The target was phosphoglycerate mutase from Croceibacter, or possibly one domain of it. The site was mostly loops, where polar and charged side chains lay alongside a phenylalanine and an alanine.

Here is the target: MKYLLILLLAVACKGQSHQSDDTVYYFIRHAEKDRSNSNNSNPHLNAMGKERAQEWKTRLGDKGINAIYITDFNRTRETAAPLATYLNLEPKIYSATDLYSKSFKAETKGQTVLIVGHSNTTPAFVNSILNDTTYKELNDSNNGALFKVTFIDGKPQVSLQQFEDGF

And here is the starting minibinder, 72 residues long: QNLTKKERELKEIVFARLGGWLKEHPGEPMDEIAQRNAIFEEYKKVEPNISREEFDKLADKVFFIFMNKNFP

Every structure and binding outcome here was predicted by computer, and none came from an assay.

## Design 1: both ends

When Q1T and P72Y went into the binder, predicted affinity fell sharply. Q1 had only grazed target N39 and S41, whereas P72, the last residue, had hydrogen-bonded through its backbone to target S119. The variant had no reliable pose to explain the loss, and the starting design remained the current lead.

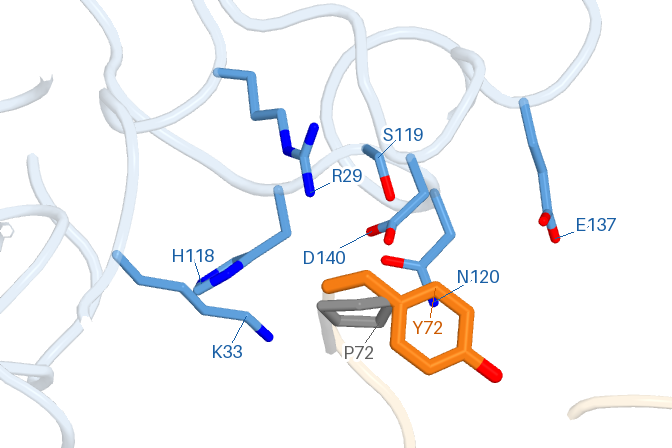
P72Y is shown with the old side chain gray, the new one orange, and target residues, including H118, S119 and N120, blue. These views use one predicted model apiece and draw its polar contacts as dashes; some don't hold up in repeat predictions, and the text doesn't count them.

## Design 2: the tail

Introducing F71D and P72L gave a steep decline in predicted binding. F71 had rested against target A96, T97, H118 and T121, its backbone hydrogen-bonding to R75 and H118. Burying a charged aspartate there could be costly, but the variant could not be placed with confidence, so that was only an inference.

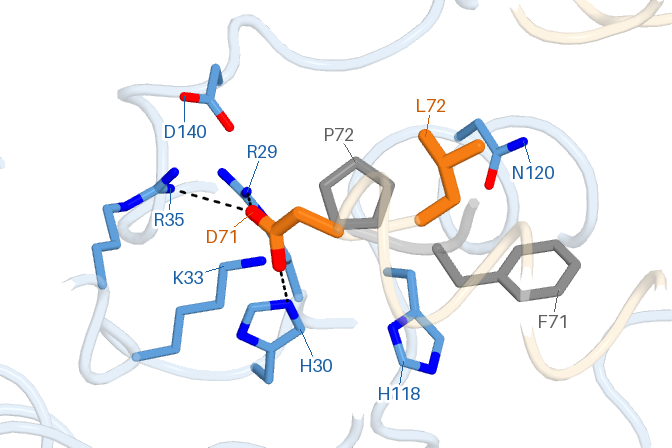
F71D and P72L appear with target R29, H30 and H118.

## Design 3: third helix and tail

What F64D, I65L, F71Y and P72I produced was much weaker predicted binding. On the binder's third helix, F64 had packed against target S41, N42 and F73, while I65 had brushed S41. Aspartate may have been a poor partner for that aromatic ring, though no trustworthy pose emerged to check.

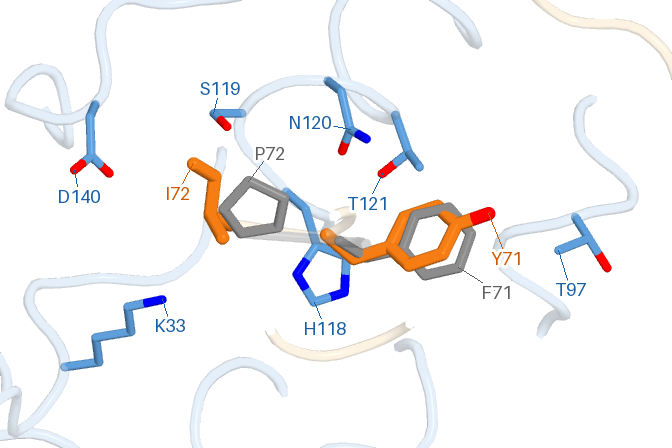
F71Y and P72I appear with target T97, H118 and S119.

## Design 4: two phenylalanines

Modelled binding after F64M and F71L was stronger. Methionine, flexible and still nonpolar, kept the packing against target S41, N42 and F73. L71 kept the backbone hydrogen bonds and still touched target A96 and H118, but traded T97 and T121 for F73.

Nearby, binder P72 gained packing against target N120, and binder N68 lost its hydrogen bond to the backbone of target N40. Neither edit was tested alone, and both were carried into the new current lead.

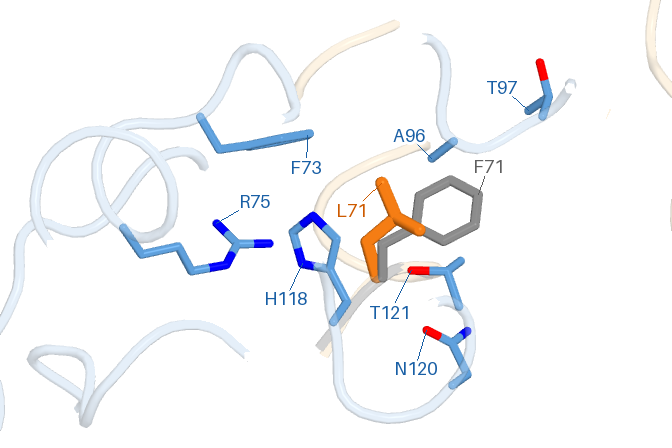
F71L appears with target F73, A96 and H118.

## Design 5: two helices and the tail

Versus the current lead, the variant with W21F, E24N, N68D and L71F was predicted to be by far the stronger binder. On the third helix, N68 had hydrogen-bonded to target R75. D68 made that a salt bridge, setting a negative charge against a positive one, and still packed against target S41.

Restoring F71 brought back contact with target T97 and T121. Binder M67 picked up packing against target F73, while binder P72 gave up its packing against target N120. Positions 21 and 24, on the binder's first helix, had no lasting target contact before or after.

The salt bridge was a plausible source of the gain, but it was not isolated. All four edits passed into the current lead.

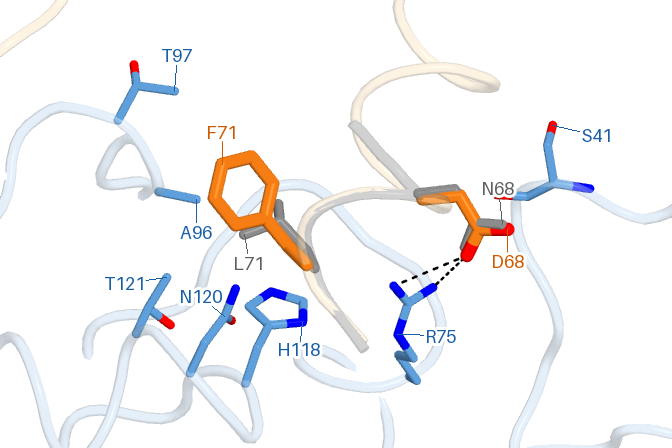
L71F and N68D appear with target S41, R75, T97 and H118.

## Design 6: the C-terminal stretch

When I65N, D68L, F71S and P72E went in, computed affinity dropped a long way, and no dependable pose was found. In the current lead, I65 leaned on target S41. Leucine could not have kept the salt bridge to target R75, and serine was probably too small to fill the space of the F71 ring.

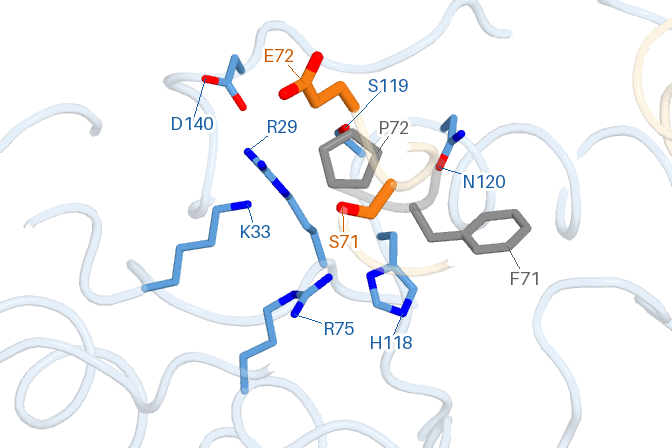
P72E and F71S, laid onto the earlier design's pose, appear with target R75, H118 and S119.

## Design 7: loop, helix and terminus

Introducing P29G, M30F, K61R and P72Q brought a large decline in modelled binding. In the loop before the binder's second helix, P29 had packed against target D98, while glycine only skimmed T97 and D98. F30 still touched target T97 but lacked the backbone-to-backbone hydrogen bond that M30 had made. Binder position 61 had no steady contact either way.

At the terminus, Q72 left target S119, hydrogen-bonding instead to target K33 and, through its backbone, to R29 and H30. New hydrogen bonds were no guarantee of a better design.

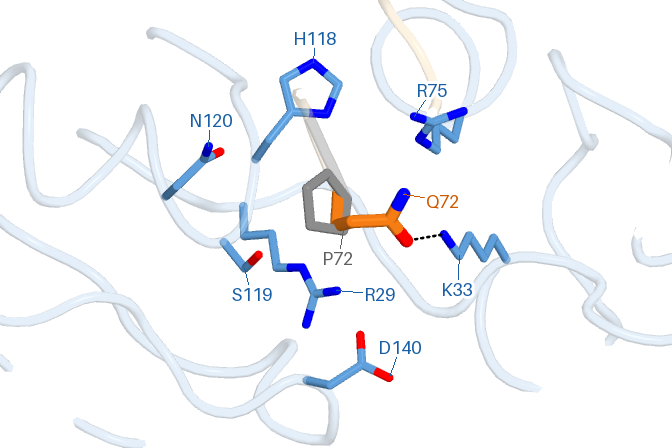
P72Q appears with target R29, K33 and S119.

## Design 8: four contact positions

What Q1F, P29Y, D68N and N70Q produced was weaker computed binding. F1 still touched target N39 but lost Q1's backbone hydrogen bond to it. Y29 stayed against target D98, though neighbouring binder M30 lost its backbone bond to target T97. Q70 kept the backbone bond to target N120.

N68 reduced the salt bridge with target R75 to a hydrogen bond. That fitted a role for the charge, without separating it from the other losses.

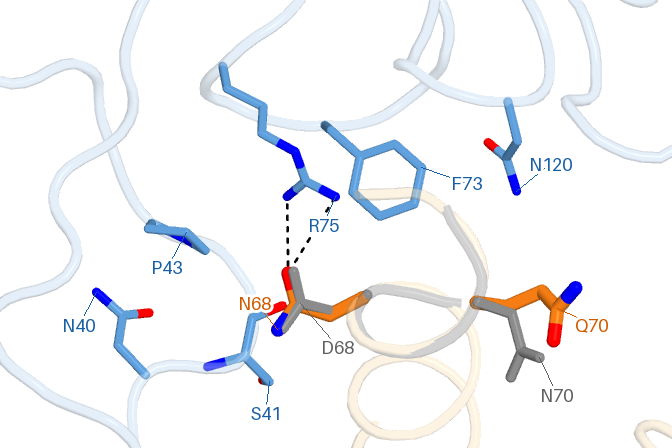
D68N and N70Q appear with target S41, R75 and N120.

## Design 9: positions 30, 62, 65 and 72

Predicted binding after M30F, V62F, I65E and P72Q was far weaker. F30 again lacked the backbone bond to target T97, and binder E32 lost its hydrogen bonds to target S95 and T97. E65 scarcely reached target S41, and Q72 again abandoned target S119. Binder position 62 made no stable contact as either residue.

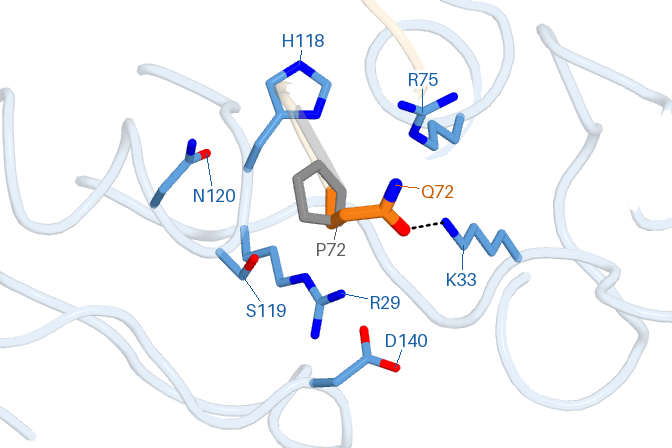
P72Q is drawn with target R29, K33 and S119.

## Design 10: N-terminus and third helix

Against the current lead, the variant with Q1T, M64Q, M67Y and D68Y was expected to be much the weaker binder. T1 lost contact with target N39, and Q64 with target S41, N42 and F73. Y68 covered that latter patch, but gave up the salt bridge.

Y67 stayed on target F73 and exchanged T97 for A96, hydrogen-bonding to its backbone, and binder F71 also reached F73. Farther away, binder P29 came off target D98, and binder E32 lost its bond to target S95. The added aromatic packing apparently could not repay those losses.

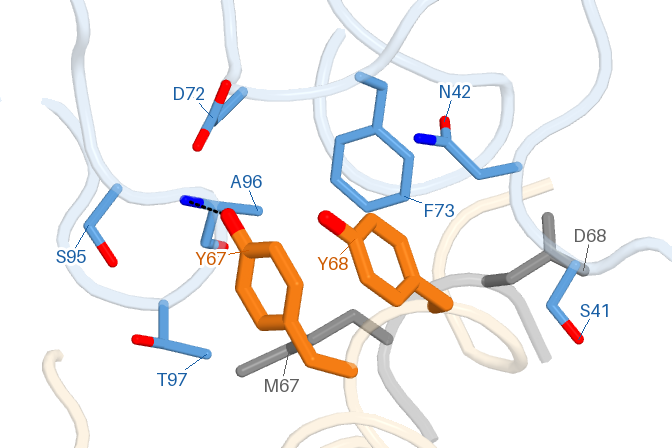
D68Y and M67Y appear with target S41, N42, F73 and A96.

## Design 11: side-chain length

When E32D and N70Q went into the binder, predicted affinity fell. E32, on the second helix, had hydrogen-bonded to target S95 and T97. Aspartate, with the same charge but one carbon fewer, hardly reached them. Q70 retained the backbone bond to target N120, so lost reach at position 32 was the likelier cause.

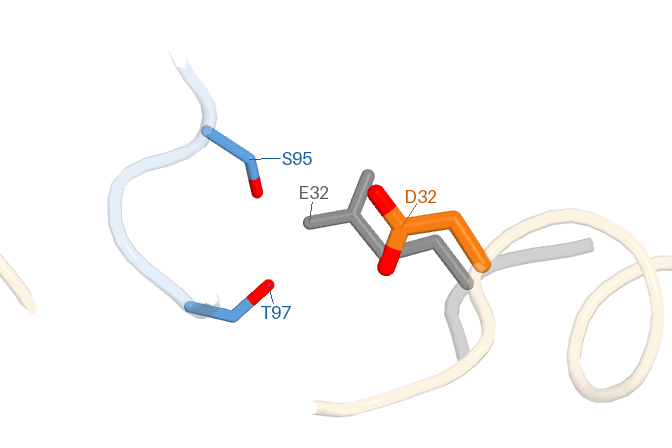
E32D appears with target S95 and T97.

## Design 12: edits across the fold

Introducing P29G, F40Y, N49D and P72Q gave a sharp decline in computed binding. G29 loosened the contact with target D98, and Q72 swapped target S119 for R29, H30 and K33. Binder positions 40 and 49, in the second helix and a loop, had no persistent target contact in either design.

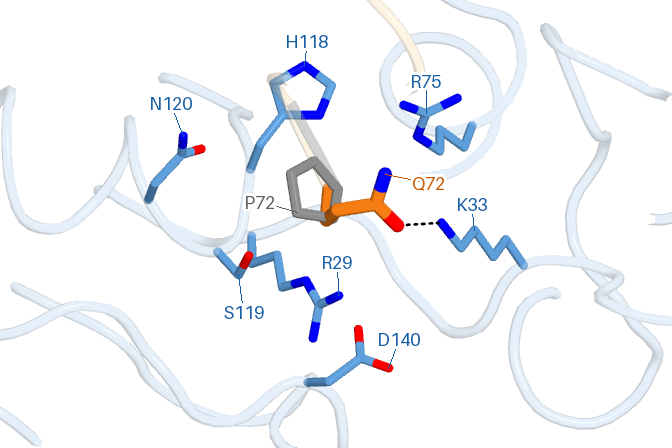
P72Q is shown with target R29, K33 and S119.

## Design 13: two prolines

What P29G and P72Q produced by themselves was much weaker modelled binding, with the same contact changes as in design 12. This pair was therefore enough for a large loss. Proline restricts the backbone, so these two may have held the loop and tail in suitable shapes, though their separate shares stayed unknown.

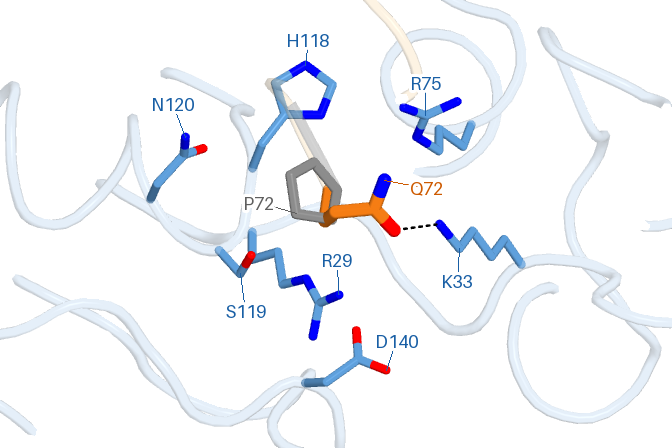
P72Q appears with target K33, H118 and S119.

## Design 14: methionines and tail

Computed binding after M64N, M67H, N70Y and F71Y was far weaker. Both methionines had lain against target F73, with M67 also touching target T97, while N70 and F71 had made backbone bonds to target N120, R75 and H118. More polar side chains may have suited F73 poorly, but there was no convincing pose to confirm it.

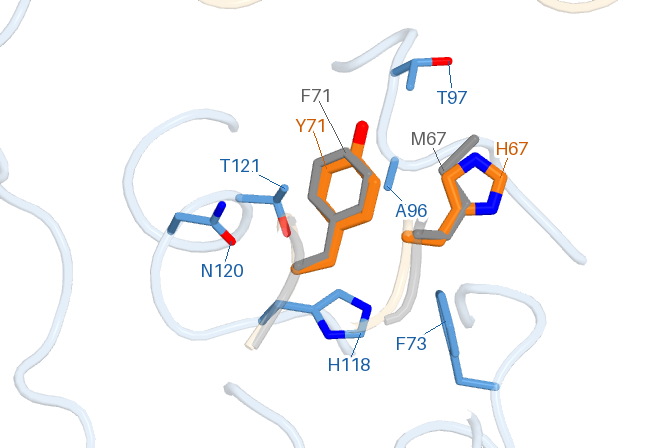
F71Y and M67H appear with target F73, A96, T97 and H118.

## Design 15: changes in polarity

Versus the current lead, the variant with E32L, M64Q, I65T and F71Y was predicted to bind much more weakly. L32 touched target T97, but its side chain could not hydrogen-bond. Q64 merely grazed target D72 and F73, and T65 lost target S41. Y71 preserved the contacts of F71, which pointed suspicion toward the other edits.

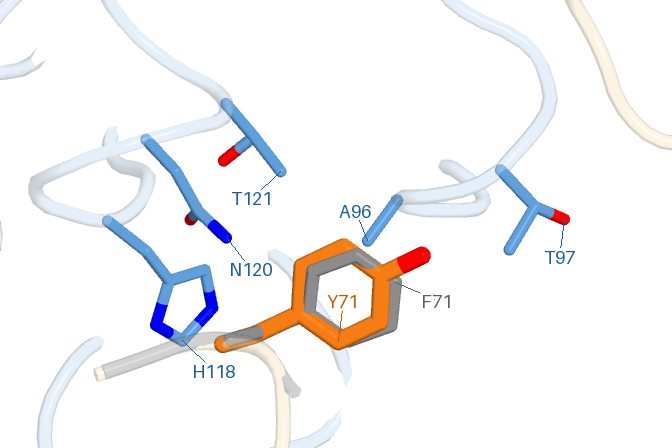
F71Y appears with target A96, T97, H118 and T121.

## Design 16: two glutamines

When M64Q and P72Q went in, modelled affinity fell steeply. Q64 touched target S41 and N42 and hydrogen-bonded to the S41 backbone, but no longer packed against F73. Q72 once more left target S119 for R29, H30 and K33. The new polar contacts seemed poor substitutes for those they replaced.

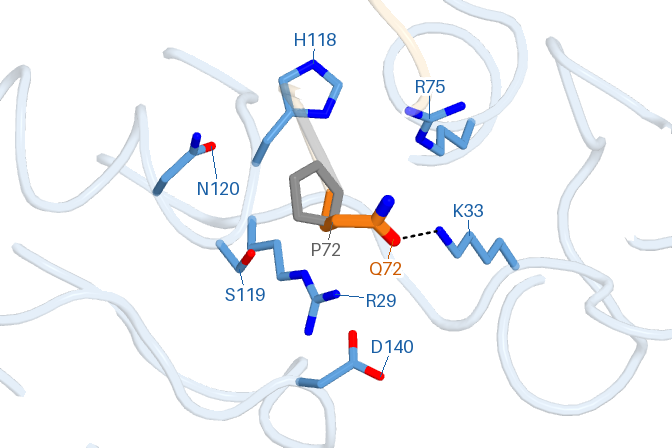
P72Q is pictured with target R29, K33 and S119.

## What the predictions favored

The best overall was design 5, predicted to bind far more strongly than the start, with a confidently modelled interface. Its net edits were W21F, E24N, F64M and N68D.

Here is its sequence: QNLTKKERELKEIVFARLGGFLKNHPGEPMDEIAQRNAIFEEYKKVEPNISREEFDKLADKVFMIFMDKNFP

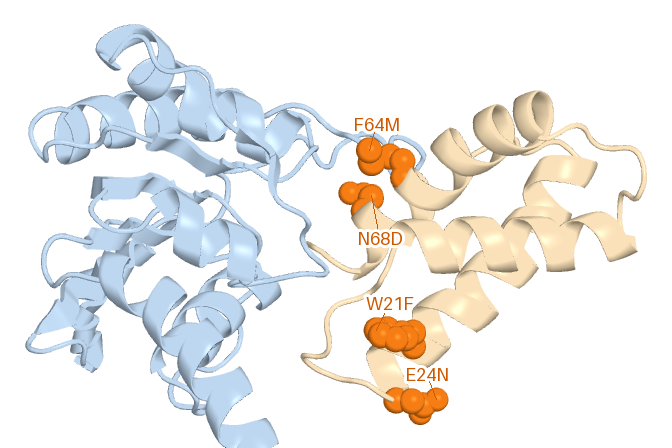
The whole final complex is shown with the target pale blue, the binder pale orange, and side chains that differ from the start as orange spheres.

So what did this target want? Edits always came in groups, so the lessons for single positions are inferences. On the binder's third helix, the predictions favored aspartate at 68 facing target R75, with nonpolar side chains at 64, 65 and 67 covering target S41, N42 and F73.

In the tail, they favored phenylalanine at 71 against target A96, T97, H118 and T121, although leucine also appeared in an improved design. They favored proline at 72, its backbone bonded to target S119, and every design that replaced it fared far worse. Across target S95, T97 and D98, they favored binder P29, the backbone bond from M30, and the full reach of glutamate at 32.

The changes to avoid, on these predictions, were making 64 polar, removing the charge at 68, putting a small polar residue at 71, shortening 32 or making it nonpolar, and trading away the prolines at 29 and 72.